# A nanobody against a DUF503 domain-containing protein

The target is a DUF503 domain-containing protein from Aquificaceae.

Target sequence: MVVGVLMVELFMPENSSLKEKRYYMRSIKDRLRNQFNVSVAEIDHQDKWQRSSIAVVCAGSEYSYVQETLGKVRNFLDRNFPELIMSFKDKYLTPDM

Starting nanobody, numbered sequentially rather than by an antibody scheme: QVQLVESGGGLAKPGGSLRLSCVATGTLSNILAKGWYRQAPGKDRELVAEIFSLGRIIYADSVKGRFTISRDDAKNAVYLQMSDLKSEDTAVYYCNIVDFSVSSGSISRYNYWGQGTRVTVSS

In silico complex, binder last:
Amino acid sequence: MVVGVLMVELFMPENSSLKEKRYYMRSIKDRLRNQFNVSVAEIDHQDKWQRSSIAVVCAGSEYSYVQETLGKVRNFLDRNFPELIMSFKDKYLTPDM
Amino acid sequence: QVQLVESGGGLAKPGGSLRLSCVATGTLSNILAKGWYRQAPGKDRELVAEIFSLGRIIYADSVKGRFTISRDDAKNAVYLQMSDLKSEDTAVYYCNIVDFSVSSGSISRYNYWGQGTRVTVSS
Repeated sequence: MVVGVLMVELFMPENSSLKEKRYYMRSIKDRLRNQFNVSVAEIDHQDKWQRSSIAVVCAGSEYSYVQETLGKVRNFLDRNFPELIMSFKDKYLTPDM
Repeated sequence: QVQLVESGGGLAKPGGSLRLSCVATGTLSNILAKGWYRQAPGKDRELVAEIFSLGRIIYADSVKGRFTISRDDAKNAVYLQMSDLKSEDTAVYYCNIVDFSVSSGSISRYNYWGQGTRVTVSS
């Protein structure tokens, strides 16, 4: 079994509002959950409202499936929210046998 | 243990230049961002510049066009080239690195801070 984690750093535009942030974050999370076989969690940033982090998690039997799924997530975010995305980092875990 | 070591601070005249350096030691798995913050006496710490893993950069409005952030991933380093310095740039400058790690069944996002380097701009 392989578990992939894609960490995404987002930064709201300087002229955006907290209301717009909440709207974008809800839309991003809902669209990811609806379009991909992934779990999505937001990581708390209590010190700066413009900054957000999400973890996108995919589990599967094969590395290639998990890697491809997270690659599609990355491409989706780049296509639909390019101005918000600041960082992508991934890590893959395999059970220790 | 991760440690950040800043250098390059000191005294400058208005219109002058300084180059700050920050080198990280220890294990950093997946660096999400590297940056510089500053704190003037009696003020809150504020973002100066940040460079993210995709290469995108944010500057504070007060330093745009005067400061340039850069990085050297092979050395785990981040730099701040400060030009056209002004008295309002006087502060302690702190290096910041944001890391993403997975250990012992947890996924963690860490902020690491240096001890700071003082910059004084005076005539």

Every structure and binding effect here is a computer prediction, not a measurement.

## The loops facing Arg51 and Met86

Q: The nanobody's Ala33 and Val98 only graze the target's Arg51. What does A33D/V98W do?

A: It is expected to hurt binding badly, and no reliable complex emerges. The bulky tryptophan may not fit, or the aspartate may disturb CDR1. The starting sequence remains the working design.

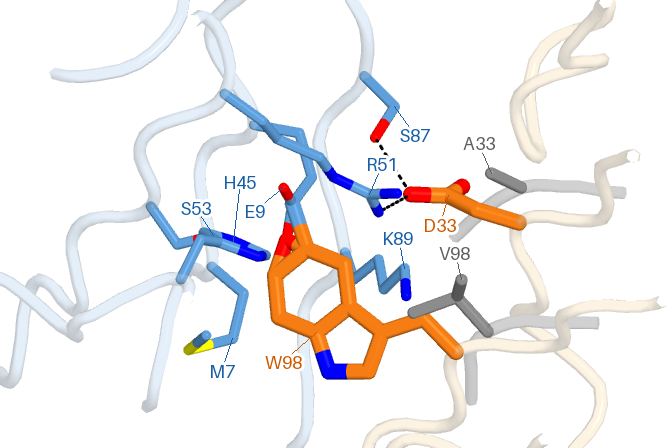
A33D/V98W near the target's Glu9, His45 and Arg51, with old side chains gray, new ones orange and target residues blue. Throughout, dashed lines are the polar contacts of just the one model drawn; only those that persist from model to model count as bonds in the text.

Q: The nanobody's Ile31 brushes the target's Lys89, while its Leu54 lies against target residues Met86, Ser87 and Phe88 and forms a backbone hydrogen bond with Met86. How does I31V/L54G fare?

A: This variant is also expected to hurt a great deal, with no dependable binding mode. Glycine removes a packing side chain and may loosen CDR2, though the valine could share the blame.

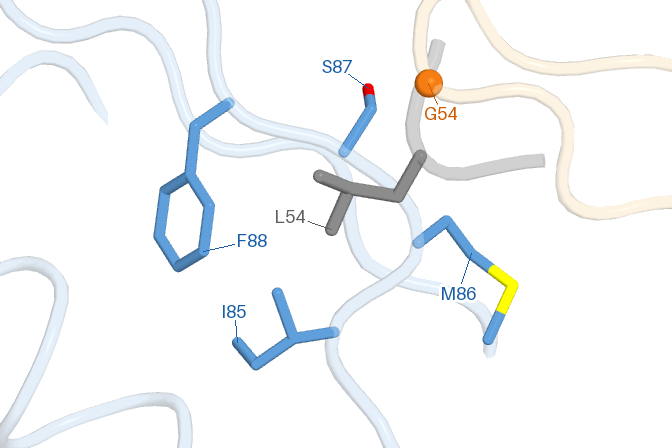
L54G beside the target's Met86, Ser87 and Phe88.

Q: The nanobody's Arg109 reaches a mixed patch on the target, forming a salt bridge with Glu9, hydrogen bonding to Ser53 and touching Ile43 and His45, close to the like-charged Arg51. What about R109H?

A: The mutation is expected to hurt severely, leaving the placement uncertain. Histidine is shorter and mostly neutral, and this design may depend on the salt bridge.

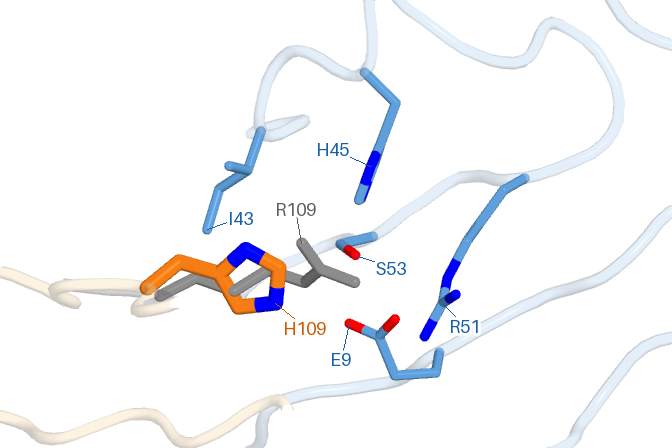
R109H, laid onto the earlier design's pose, with the target's Glu9, Arg51 and Ser53.

Q: In CDR2, Arg56 hydrogen bonds to the target backbone at Pro82, Glu83 and Ile85 and touches Glu83 and Met86. Nearby Ile58 rests on the target's Phe11 and Met86. What comes of R56K/I58V?

A: The pair is expected to help and joins the working design. Lys56 keeps the bonds to Pro82 and Ile85 and the contact with Met86, while Val58 retains only Phe11. Smaller side chains of similar chemistry may settle more easily here, but the contacts alone do not explain the gain.

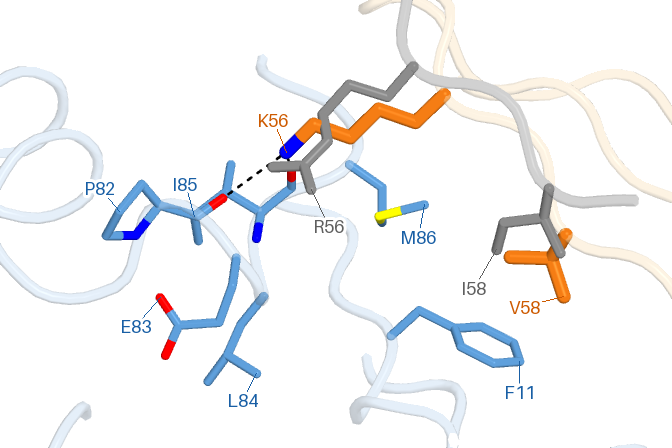
R56K/I58V with the target's Phe11, Pro82, Ile85 and Met86.

## The strands around Met7 and Ser87

Q: In CDR3, Phe100 covers the target's Val5, Met7, Lys89, Asp90 and Lys91, and Gly105 skims its Leu93. Arg109 now touches the target's Met7 as well as bonding to Glu9 and Ser53. How does F100L/G105N/R109T do?

A: It is expected to hurt heavily, and the complex cannot be placed with confidence. Losing a broad ring, a flexible glycine or a long charged side chain could each contribute.

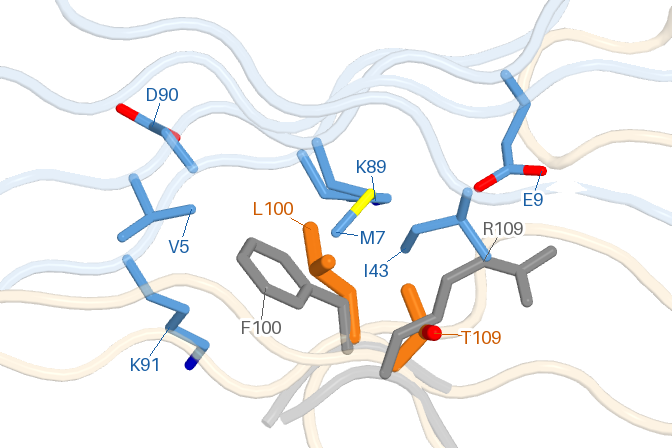
F100L and R109T, laid onto the earlier design's pose, near the target's Met7, Glu9 and Lys89.

Q: The working design's Leu54 contacts the target's Ile85, Met86 and Ser87, with a backbone bond to Met86. What does L54N do alone?

A: This mutation is expected to hurt. Asn54 hydrogen bonds to the Met86 backbone and touches Ser87, but the nanobody's Leu32 and Ser53 lose their hydrogen bonds to Ser87. In this design, the new polar contact apparently does not repay those bonds and leucine's packing.

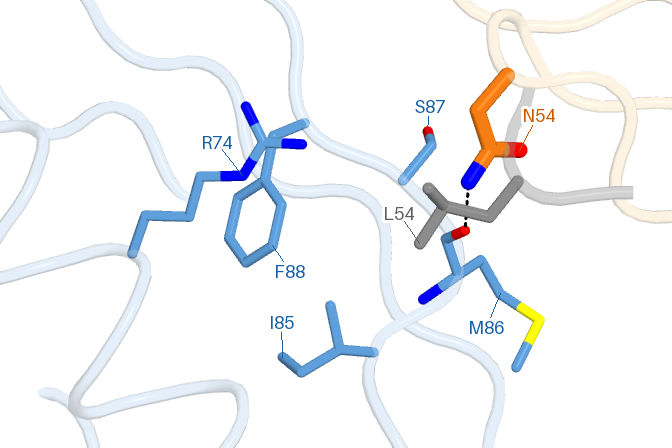
L54N beside the target's Ile85, Met86 and Ser87.

Q: A33V/F100W/R109H alters the nanobody's light contact with target Arg51, its ring over target Met7 and Lys89, and its salt bridge to target Glu9. What happens?

A: The variant is expected to hurt greatly, with no trustworthy complex. R109H did similar damage alone in the starting design, so this says little about the valine or tryptophan.

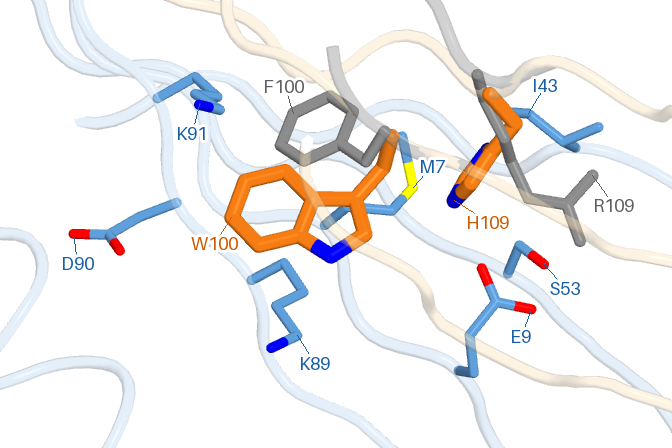
F100W and R109H, laid onto the earlier design's pose, with the target's Met7, Glu9 and Lys89.

Q: How about L54N/F100W, which replaces the leucine on the target's Met86 and the phenylalanine on its Val5, Met7 and Lys89 to Lys91?

A: Together they are expected to hurt by a wide margin. Trp100 covers the same residues as phenylalanine, and the nanobody's Glu50 gains packing against target Arg51. Asn54 behaves as before, and the same bonds to target Ser87 disappear. Tryptophan seems to add a cost in this setting, although the contacts do not show why.

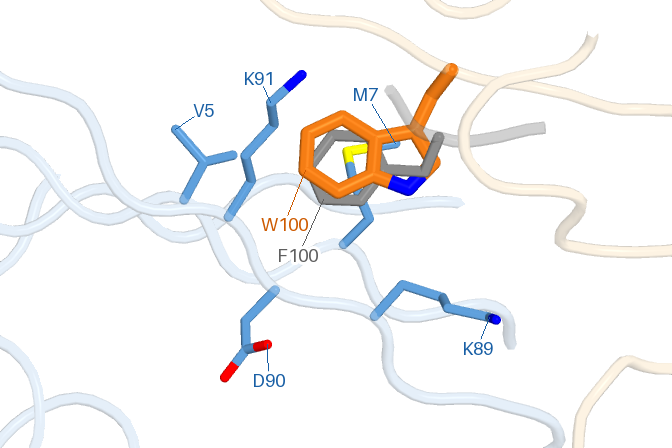
F100W over the target's Val5, Met7, Lys89, Asp90 and Lys91.

Q: The nanobody's Phe52 nestles against the target's Glu9, Arg51 and Met86. What if it changes along with Leu54, on target Met86, and Phe100, on target Met7, in F52Y/L54N/F100Y?

A: This combination is expected to hurt sharply and yields no credible arrangement. Either tyrosine hydroxyl might be hard to accommodate, on top of the cost already seen for L54N.

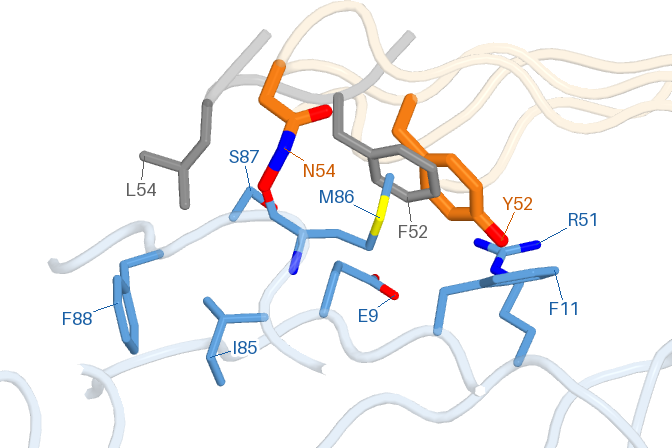
F52Y and L54N near the target's Glu9, Arg51 and Met86.

Q: The nanobody's Leu32 fits among the target's Met7, Glu9, Ser87 and Lys89, with a backbone bond to Ser87. Its Gly105 just reaches target Leu93. How does L32F/G105M fare?

A: It is expected to hurt a lot, and the binding mode becomes unclear. Phenylalanine may crowd an enclosed spot, or methionine may restrict the CDR3 loop.

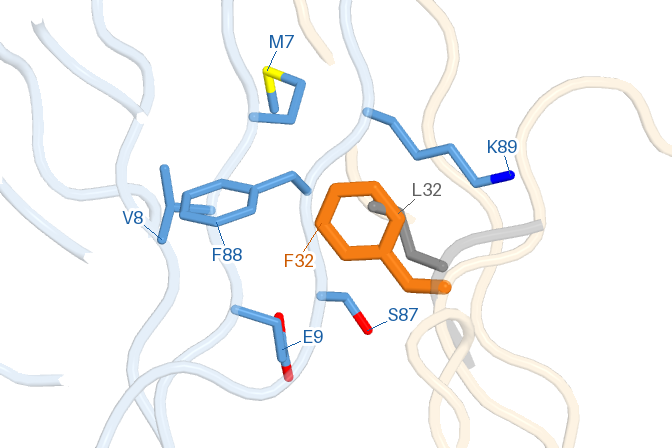
L32F among the target's Met7, Glu9, Ser87 and Lys89.

Q: With Lys56 and Val58 in the nanobody, its Arg109 still engages the target's Met7, Glu9 and Ser53. What does R109H do on this background?

A: Again it is expected to hurt severely, with no reliable placement. The CDR2 changes apparently cannot make up for losing the arginine.

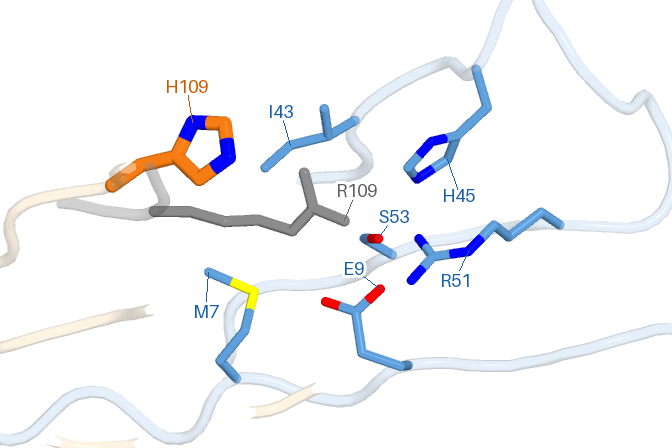
R109H, laid onto the earlier design's pose, near the target's Met7, Glu9 and Ser53.

## The lysines and the CDR3 patch

Q: The nanobody's Ser29 lightly touches the target's Lys91, and its Asn111 has no stable partner. What does S29Y/N111D bring?

A: The pair is expected to hurt. Asp111 forms a salt bridge with target Lys48, which the framework's Tyr37 and Trp113 also now contact, but Tyr29 finds no lasting contact. The tyrosine may be a poor fit for CDR1, though this variant cannot separate the mutations.

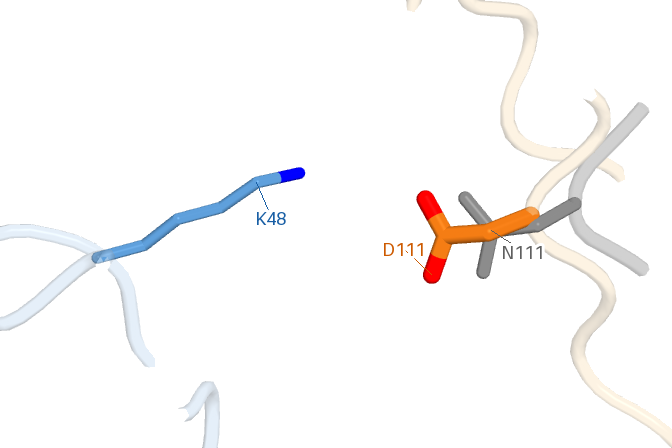
N111D and the target's Lys48.

Q: The nanobody's Arg109 sits by both Glu9 and Arg51 of the target. What happens when R109D reverses its charge?

A: The reversal is expected to hurt greatly, and no convincing complex forms. Aspartate could suit Arg51 in principle, but it is short and probably repels Glu9.

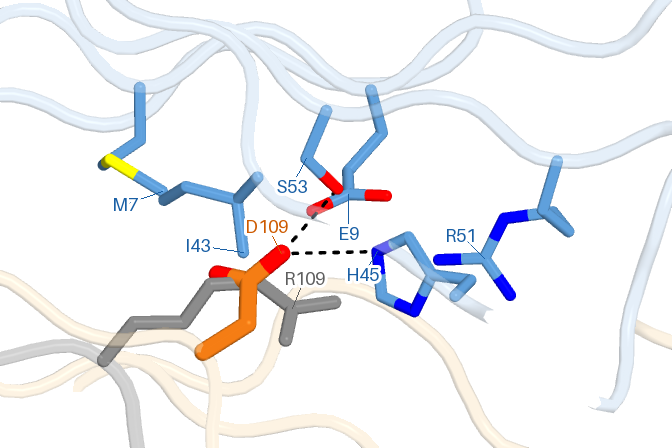
R109D near the target's Glu9, Arg51 and Ser53.

Q: The nanobody's Glu50 forms a salt bridge with target Arg51, and its Ile107 leans on target Val5 and Leu93. How does E50D/I107W do?

A: This variant is expected to hurt. Asp50 keeps the salt bridge, while Trp107 holds on to Val5 but loses Leu93. The large ring may suit this hydrophobic patch less well, or the shorter acid may strain to reach its partner.

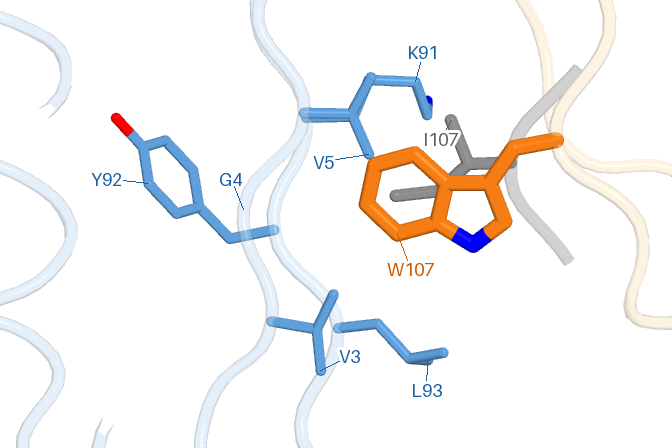
I107W near the target's Val5 and Leu93.

Q: In CDR1, Asn30 lies against the target's Lys89 and Lys91. What does N30D do?

A: It is expected to help substantially and enters the working design. Asp30 keeps that packing and forms salt bridges with both lysines. The nanobody also gains a hydrogen bond from Ser29 to target Lys91, plus packing from Leu47 and Glu50 onto target Lys48 and Arg51, respectively. Aspartate has nearly asparagine's shape, so the added charge is the likely cause.

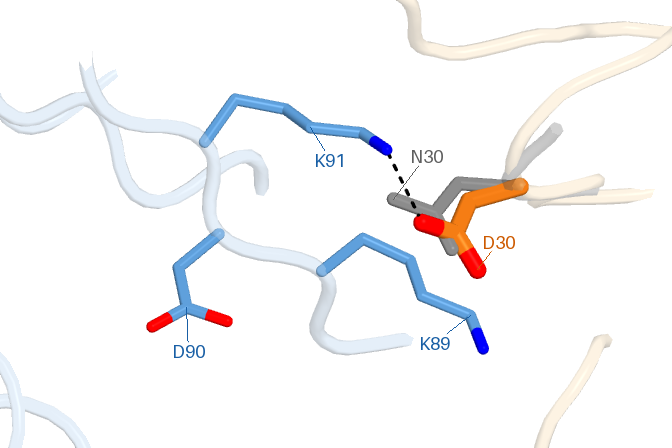
N30D with the target's Lys89, Asp90 and Lys91.

Q: The nanobody's Asn111 still has no consistent target contact. What does N111D do by itself?

A: It is expected to make little difference and is not kept. Asp111 finds no steady partner either, so its earlier salt bridge to target Lys48 seems to depend on context.

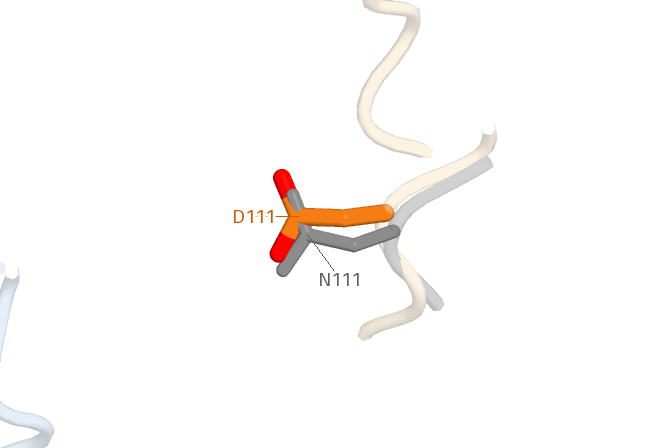
N111D, with no target residue close enough to be drawn.

Q: Alongside Asp30, the nanobody has Leu54 on the target's Met86 and Ser87, Phe100 on its Val5, Met7 and Lys89 to Lys91, and Arg109 on its Met7, Glu9 and Ser53. What does L54N/F100W/R109H do?

A: The trio is expected to help and is carried forward. Asn54 bonds to the Met86 backbone and touches Ser87, and Trp100 covers phenylalanine's patch. His109 gives up the Glu9 salt bridge, but keeps Met7 and the Ser53 hydrogen bond, adds Ile43 and no longer puts a positive charge beside Arg51.

In the framework, Tyr37 moves from target Asp47 to Lys48, and Asp61 gains packing and a backbone bond with target Glu14. The nanobody's Ser29 and Leu32 lose their hydrogen bonds to target Lys91 and Ser87, respectively.

All three mutations appeared in earlier variants that were expected to hurt. Asp30 may anchor the nanobody well enough to allow them, or they may work only together, so none earns individual credit.

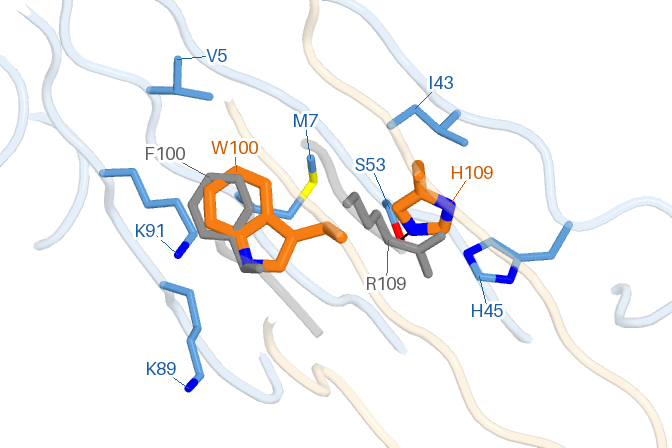
F100W and R109H with the target's Val5, Met7, Ile43, Ser53 and Lys89.

## The whole interface

The best design carries N30D/L54N/R56K/I58V/F100W/R109H. It has a confidently modelled interface and is expected to bind much better than the start.

Its sequence: QVQLVESGGGLAKPGGSLRLSCVATGTLSDILAKGWYRQAPGKDRELVAEIFSNGKIVYADSVKGRFTISRDDAKNAVYLQMSDLKSEDTAVYYCNIVDWSVSSGSISHYNYWGQGTRVTVSS

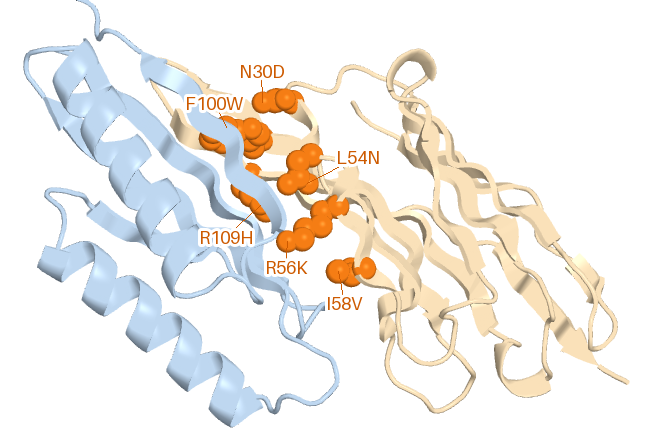
The final complex, with the target pale blue, the nanobody pale orange and side chains that differ from the start as orange spheres.

The predictions most clearly favor an acid at nanobody position 30, facing the target's Lys89 and Lys91. They also favor hydrophobic cover over the target's Val5, Met7 and Leu93, supplied by Leu32, an aromatic ring at 100, Val102 and Ile107. In CDR2, the favored design sets Glu50 and Phe52 against target Arg51, Val58 against target Phe11, and hydrogen bond donors at 54 and 56 against the target backbone at Met86 and Ile85.

At nanobody position 109, the predictions favor a side chain that packs against target Met7 and hydrogen bonds to target Ser53: arginine, or histidine in the company of Asp30, Asn54 and Trp100. They argue against aspartate there, and against adopting Asn54 or His109 alone in a design lacking Asp30. Added bulk at 29, 32, 98 or 107 and glycine at 54 also look unfavorable, though each was tested only alongside another mutation.